Biochemist: The starting design is a 68-residue minibinder: QRRLTLFELTRIMAAAMAEGVADDNDDAPERFFDSFRELYEQGRNFRLSQEMTNADGERVEVVIENIS

Its target is a GyrI-like small molecule binding domain-containing protein from Lacticaseibacillus manihotivorans: MANSWRQTDKQYYFPKGVAQLTLPKTNYIALTGIGDPNQLAFSRDIEALYPLAYTLRALLKNAADPYVYSVYPLEGVWTTTDGSRGANLNKAALVYRLMIKQPDQVTPELFKQAQAIAIEKKGLSKLSKITFEQLPEAEIVQAIHIGSFDTESDTFAKMDAYIADHRLKRVPIVEAYWHREVYLSDFRRVAEAKRKTLLRYRVEK

Predicted structure:
């Protein structure tokens, strides 16, 4: 039986309504990019993470003490180079860090090994730019947005109301990144009504 | 329903990859992304379907559509 993040980590991914919780210190593979995500470069940046993610999975599956797991969902943290936001957002100024969570069994040494293997097999220059990063323990407010990406503002409004009602303040997630999304999906079909995006704000009292 | 943007479709594809679908063939993610981008650039309606093996050894069908 593979270890599925949907079962082992369900408390972190499937809130009912708007919820506050503590995320533990967690390791990620990460790739930073710049520009409008409606350009092909964004899709190539996302794609680059998967050879490495699957190489890590294969190394752990084939280890002397095997650990078999499902690759974690893609996350993105976002900021801009020019401070633009909302209706005035300049998409060309977007800066993103794409991240895939790694299980605790992935060490910096295993990451370096997997990266070298993936580079040798694939020859993709972007693989060398992927980093192994740790995000610290953090308080968050999160909610699942169901449906069209066009209606995410409705879910953000509910999260903002929760934050105000609980006298919390929103703080940067990491460095200057202030917006975080986790892309959830049903693998059988990509129907709009079933699409789930987990939205996360980092908070403090 | 409106046609999804490349950003929306790419995020949906990434979510599909979260099941470990490349377990038996380490080129499958790249081929899936290549096929998707090629069909998207043609500007026509498309349905891309690929049968893959998940981490549990089950055969699953991953489907991406952009139909207006």
């Amino acid at each position: 039986m593979a270890n599925s993040w949907r079962q082992t980590d369900k408390q972190y991914y499937f809130p009912k309504g708007v919820a506050q919780l503590t995320l533990p210190k967690t390791n990620y593979i990460a790739l930073t990019g710049i520009g409008d995500p409606n350009q092909l470069a964004f899709s190539r940046d996302i794609e680059a993470l998967y050879p490495l993610a699957y190489t890590l999975r294969a190394l752990l599956k084939n280890a002397a003490d095997p650990y078999v797991y499902s690759v974690y969902p893609l996350e993105g943290v976002w900021t801009t180079t020019d401070g633009s936001r909302g209706a005035n957002l300049n998409k060309a100024a977007l800066v993103y860090r794409l991240m895939i969570k790694q299980p605790d069994q992935v060490t910096p040494e295993l990451f370096k090994q997997a990266q070298a293997i993936a580079i040798e097999k694939k020859g993709l220059s972007k693989l060398s730019k992927i980093t192994f990063e740790q995000l610290p323990e953090a308080e968050i407010v999160q909610a699942i947005h169901i449906g069209s990406f066009d209606t995410e503002s409705d879910t953000f409004a509910k999260m903002d109301a929760y934050i105000a009602d609980h006298r919390l303040k929103r703080v940067p997630i990491v460095e200057a990144y202030w917006h975080r999304e986790v892309y959830l999906s049903d693998f059988r079909r990509v129907a709009e009504a079933k699409r789930k995006t987990l939205l996360r704000y980092r908070v403090e009292k | 329903q409106r046609r999804l943007t490349l950003f929306e479709l790419t995020r949906i594809m990434a979510a599909a990859m979260a099941e470990g679908v490349a377990d038996d063939n380490d080129d499958a993610p790249e081929r899936f992304f290549d096929s998707f981008r090629e069909l998207y650039e043609q500007g026509r309606n498309f349905r891309l379907s690929q049968e893959m093996t998940n981490a549990d050894g089950e055969r699953v069908e991953v489907v991406i559509e952009n139909i207006s």

How does the binder sit?

Structural biologist: Every structure and binding effect here is predicted by computation, not measured. The binder's first helix supplies most of the interface. Its F7 rests against target P37, N38, F42 and W78, while its R11 and E19 form salt bridges with target E181 and R6. The second helix runs past target L40, E47, Y54 and K122.

Biochemist: What consequence does the first step, D56->F, have for binding?

Structural biologist: Essentially none is predicted. This binder loop residue trades a hydrogen bond to the backbone of target A2 for contact with target S4 and Q7, apparently an even exchange. The starting sequence remains the working design.

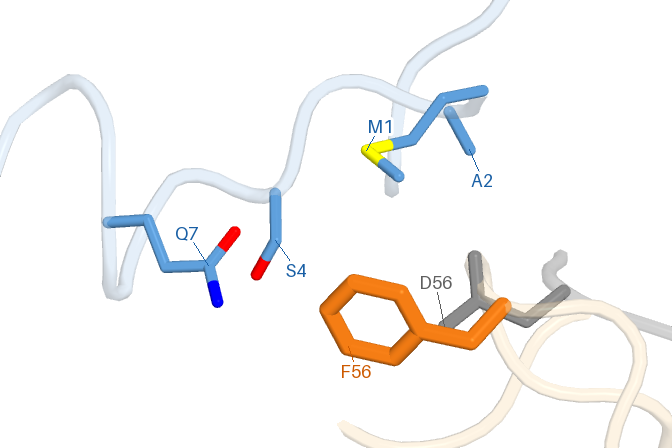
D56->F near target M1, A2, S4 and Q7, with the old side chain gray, the new one orange and target residues blue. Throughout, dashed lines are the polar contacts of just the one model drawn; the description keeps to bonds found in a majority of the models.

Biochemist: Will the target be bound less tightly after E19->M?

Structural biologist: No, about equally tightly, by prediction. Methionine gives up the salt bridge to target R6 but still lies against target F187, suggesting that the bridge adds little overall. The working design keeps E19.

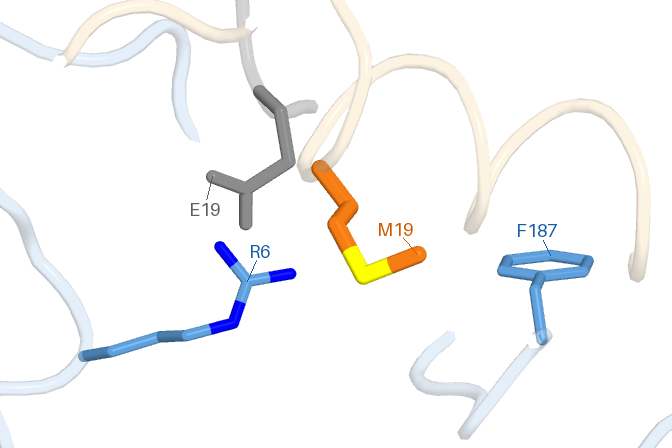
E19->M with target R6 and F187.

Biochemist: Gain, loss or no change from D26->F + E30->M + E41->L?

Structural biologist: A large predicted gain, and this becomes the working design. All three sit in the second helix. Where D26 only grazed target K122, phenylalanine meets target P51, Y54 and K122. Position 30 exchanges a salt bridge with target K122 for contact with target E47 and P51, and position 41 stays against target L40. Nonpolar side chains probably cover this ring-rich surface better than carboxylates, which are costly to remove from water, but no single substitution can take the credit.

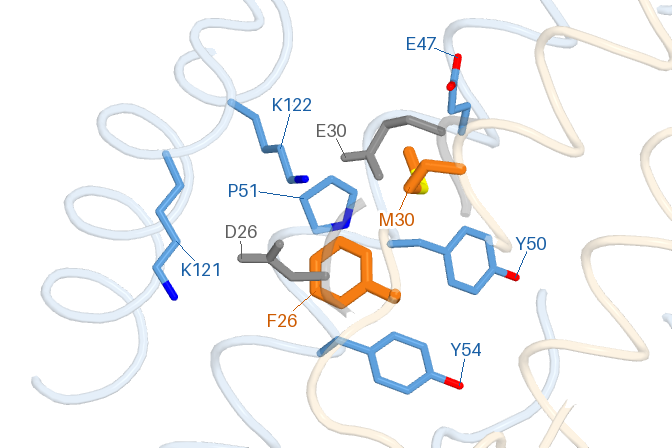
E30->M and D26->F with target E47, Y50, P51, Y54 and K122.

Biochemist: Is the E8->L + A14->W + E65->A variant a weaker or stronger partner?

Structural biologist: Far weaker, the prediction suggests, and it is dropped. Previously, binder E8 touched target F149, binder A14 touched target L74, and binder E65 had no consistent partner. The variant cannot be placed reliably, so its contacts are unknown. Tryptophan might overcrowd the alanine's site, or losing E8 might matter; this step cannot separate them.

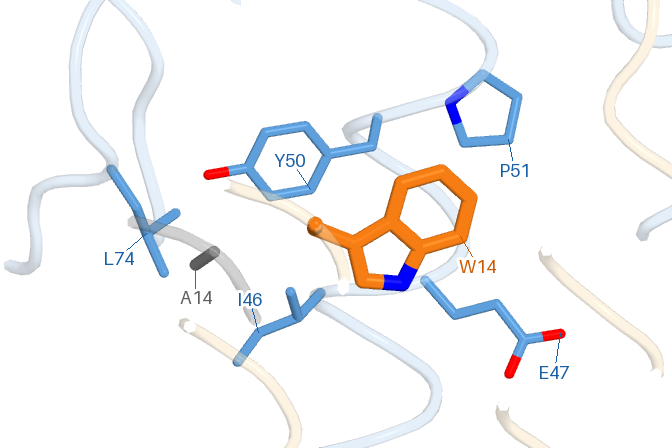
A14->W with target I46, E47, Y50, P51 and L74.

Biochemist: What is the expected affinity change for V21->G + A22->S + V62->L?

Structural biologist: None to speak of. In the loop between the helices, position 21 swaps a backbone hydrogen bond to target Y54 for bonds to target R57 and V71. Position 22, once just brushing target R57, now hydrogen-bonds to it and to target S70. Strand position 62 stays against target F187. The new bonds may merely replace bonds to water, and the working design stands.

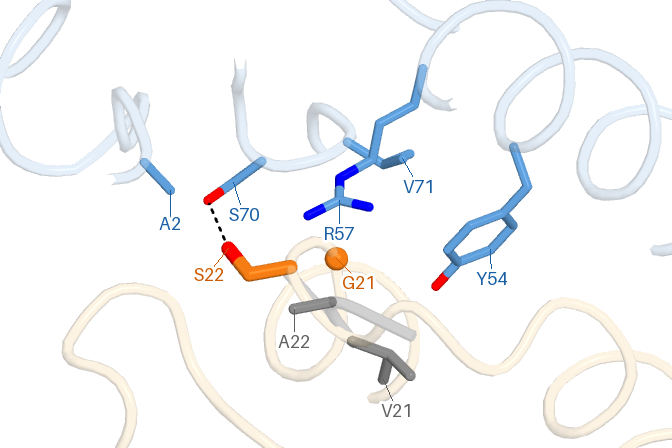
V21->G and A22->S with target Y54, R57, S70 and V71.

Biochemist: What does E8->N + E61->D + E65->K do to binding?

Structural biologist: Predicted binding becomes much weaker, with no trustworthy bound arrangement, so none of these is kept. Binder E61 had only skimmed target F187 and R188, and binder E65 had no lasting contact. That casts suspicion on losing E8, which lay against target F149, though it is not isolated here.

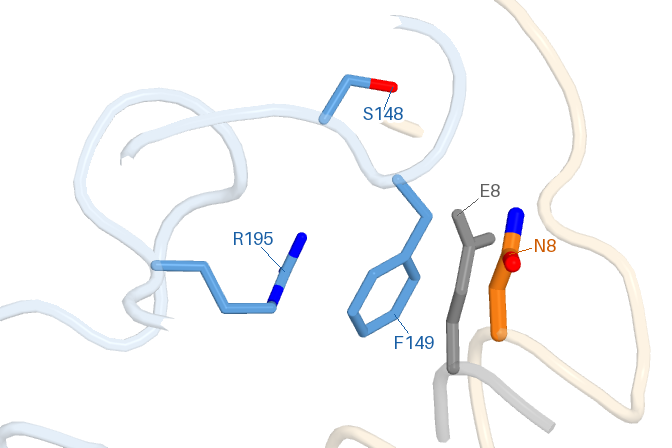
E8->N with target S148, F149 and R195.

Biochemist: Will the target be held less tightly after F26->E?

Structural biologist: Yes, less tightly, as modelled. Glutamate still reaches target Y54 and gains a salt bridge with target K121, but leaves target P51 and K122. The charge pair seems a poor substitute for a ring covering the proline and tyrosine. F26 stays in the working design.

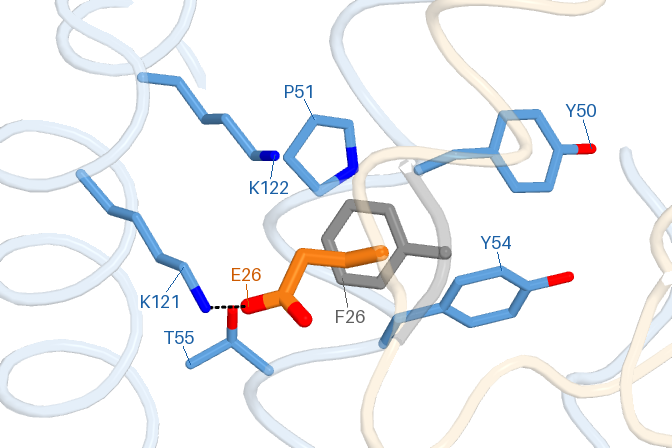
F26->E with target P51, Y54, K121 and K122.

Biochemist: Gain, loss or no change from E8->K?

Structural biologist: A large predicted loss, so E8 stays. Glutamate lay against target F149, whereas with lysine the binder finds no dependable placement. This substitution alone is enough to do that. Target R195 is nearby, so charge repulsion is one possible cause.

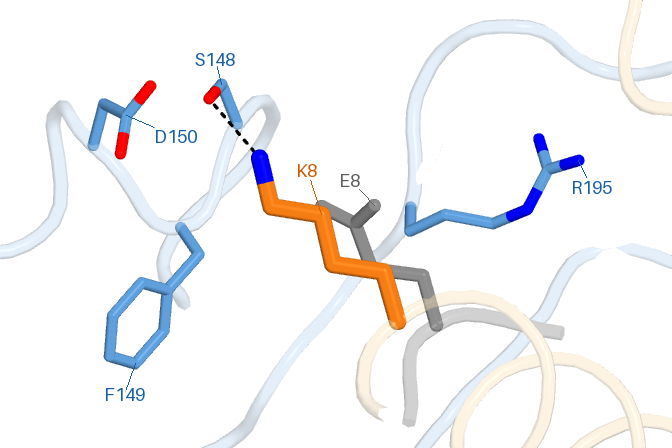
E8->K with target S148, F149, D150 and R195.

Biochemist: Does E8->I make a weaker or stronger partner?

Structural biologist: Weaker, it appears from the prediction. Isoleucine touches target R195 instead of F149. Binder R2 also loses its salt bridge to target D150, and binder R11 its contact with target F149. Since every replacement tried here, alone or in combination, fares worse, glutamate's charge and shape may help seat this end of the helix. The working design retains it.

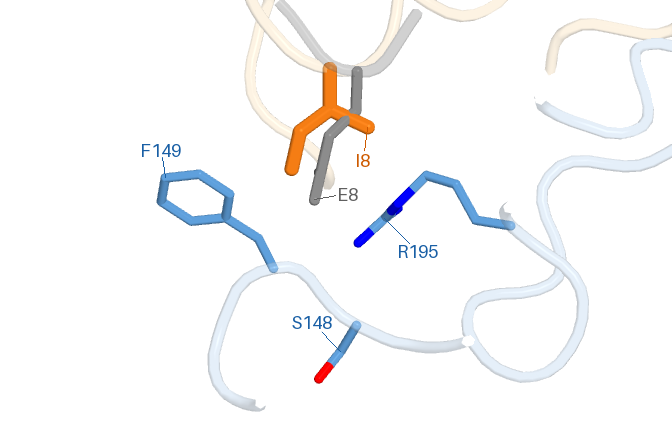
E8->I with target S148, F149 and R195.

Biochemist: What affinity change is expected for A18->M?

Structural biologist: A decrease, and A18 is kept. This first-helix alanine touches target W5 and P73, and its backbone hydrogen-bonds to that tryptophan. Methionine reaches target Y50, V71, P73, L74 and I100 but loses W5, while binder T10 loses its hydrogen bond to target S43. The longer side chain may win its new contacts by shifting the helix.

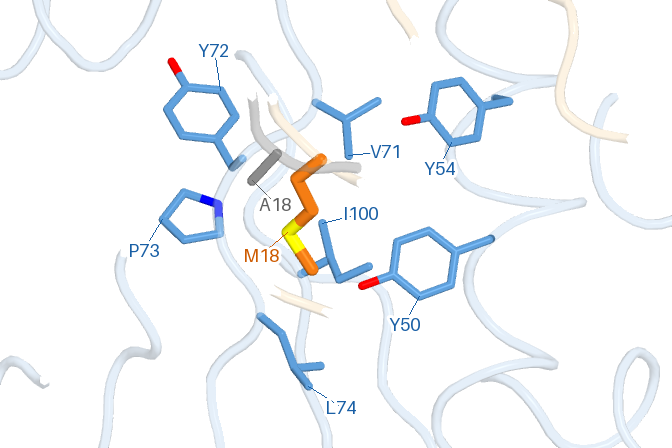
A18->M with target Y50, V71, P73, L74 and I100.

Biochemist: What consequence does T10->F + A22->P + V62->I have?

Structural biologist: Computed binding is about unchanged, so the working design stays as it is. Phenylalanine lacks threonine's hydrogen bond to target S43 but still leans on target S43 and I46. Position 22 moves its glancing contact from target R57 to Y54, and position 62 remains against target F187. These positions look tolerant, although opposing effects could cancel.

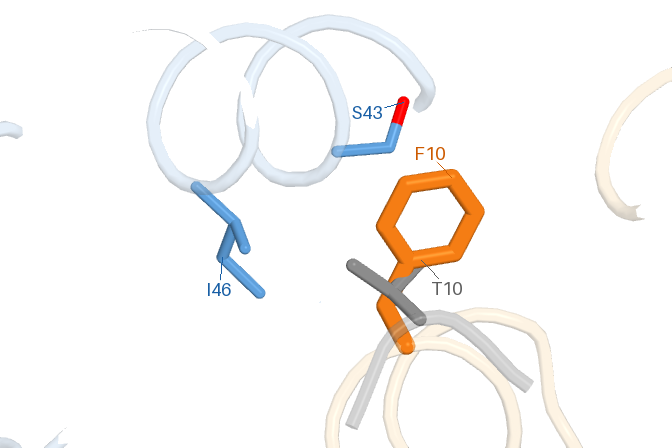
T10->F with target S43 and I46.

Biochemist: Will the target be bound less tightly after F7->S?

Structural biologist: No, more tightly, according to the prediction, and S7 enters the working design. Serine loses target W78 but keeps target P37, N38 and F42. Meanwhile, binder R11 gains contact with target F42, and binder V21 settles against target Y54. A small side chain may let the helix sit more comfortably, and serine often suits a helix's first turn.

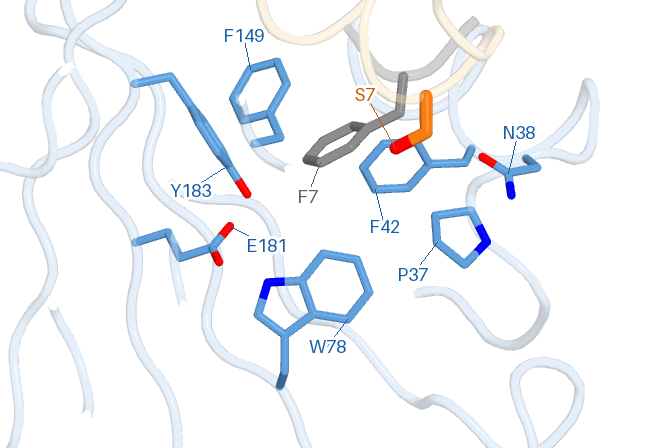
F7->S with target P37, N38, F42 and W78.

Biochemist: Gain, loss or no change from S7->I?

Structural biologist: A predicted loss, so serine stays. Isoleucine meets the same target residues, but binder R11 loses target F42 and binder V21 loses its backbone hydrogen bond to target Y54, despite some new contacts elsewhere. With both phenylalanine and isoleucine behind serine, this site seems to prefer something small or polar.

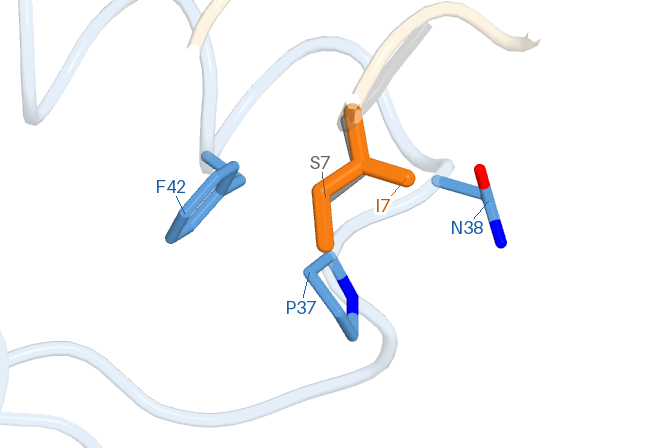
S7->I with target P37, N38 and F42.

Biochemist: Is the L4->I variant a weaker or stronger partner?

Structural biologist: Much weaker, as modelled, and L4 is retained. In the loop before the first helix, leucine rests against target R195, which isoleucine hardly reaches. The backbone hydrogen bond from binder V21 to target Y54 also goes. Branching closer to the backbone may spoil the fit, though these contacts don't fully explain so large a drop.

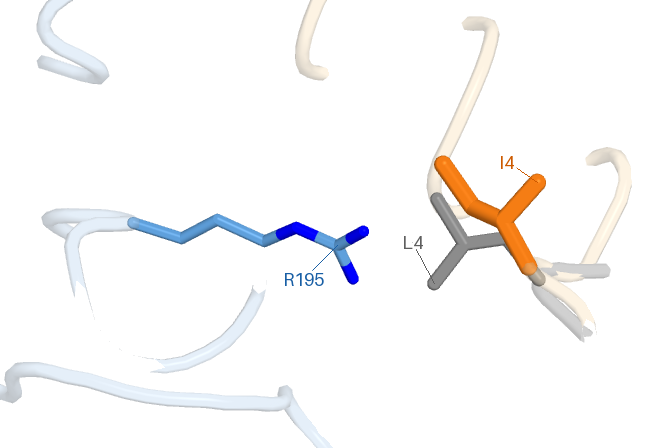
L4->I with target R195.

Biochemist: What is the expected affinity change for P29->S?

Structural biologist: An increase, and S29 joins the working design. At this stage neither proline nor serine at this second-helix position touches the target consistently, so the effect is probably indirect. Binder A22 now meets target Y54, and binder D23 hydrogen-bonds to that tyrosine and touches target R57. Backbone hydrogen bonds from binder A14 and M17 to target Y50 and Y54 are lost. Removing the rigid proline may let the preceding loop settle differently.

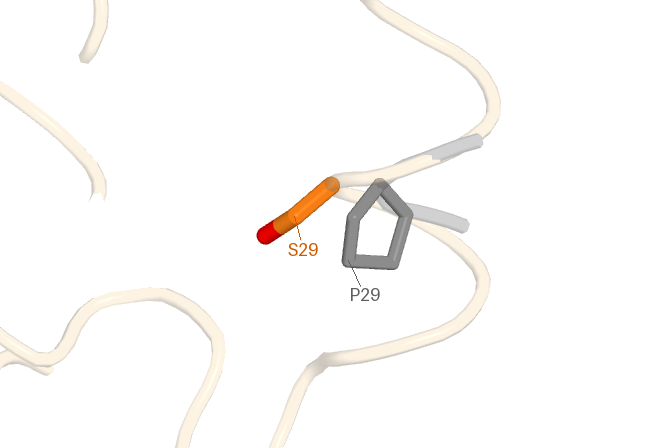
P29->S, with no target residue close enough to be drawn.

Biochemist: Which design comes out best overall?

Structural biologist: The one carrying F7->S + D26->F + P29->S + E30->M + E41->L. It is predicted to bind far better than the start, with a confidently modelled interface: QRRLTLSELTRIMAAAMAEGVADDNFDASMRFFDSFRELYLQGRNFRLSQEMTNADGERVEVVIENIS

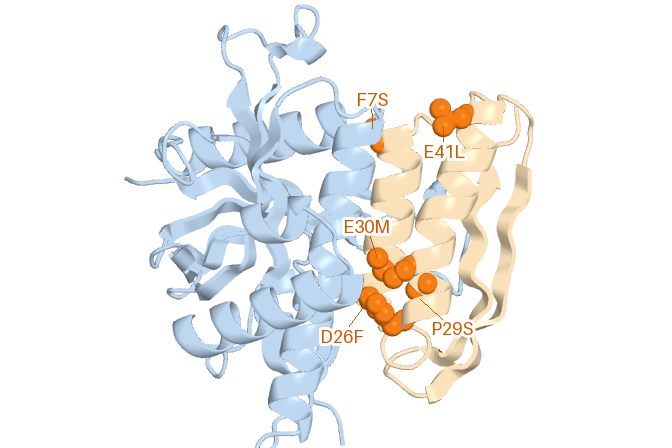
The whole final complex, with the target pale blue, the binder pale orange and side chains that differ from the start as orange spheres.

Biochemist: So what does this target want from a binder?

Structural biologist: In and just before the binder's first helix, the predictions favor leucine at 4 against target R195, a small polar serine at 7, glutamate at 8 beside target F149, and alanine at 18 by target W5 and P73. Binder R11 keeps its salt bridge to target E181, though no substitution tests it.

On the second helix, they favor nonpolar side chains at 26, 30 and 41 as a group, covering target L40, E47, Y50, P51 and Y54, with the most direct evidence for phenylalanine at 26. They also prefer serine to proline at 29. Binder positions 10, 19, 21, 22, 56 and 62 seem to tolerate the substitutions tried.

The predictions argue against replacing the binder's E8, putting isoleucine at 4, adding nonpolar bulk at 7 or 18, or returning an acid to 26, even where that brings extra contacts or a new salt bridge.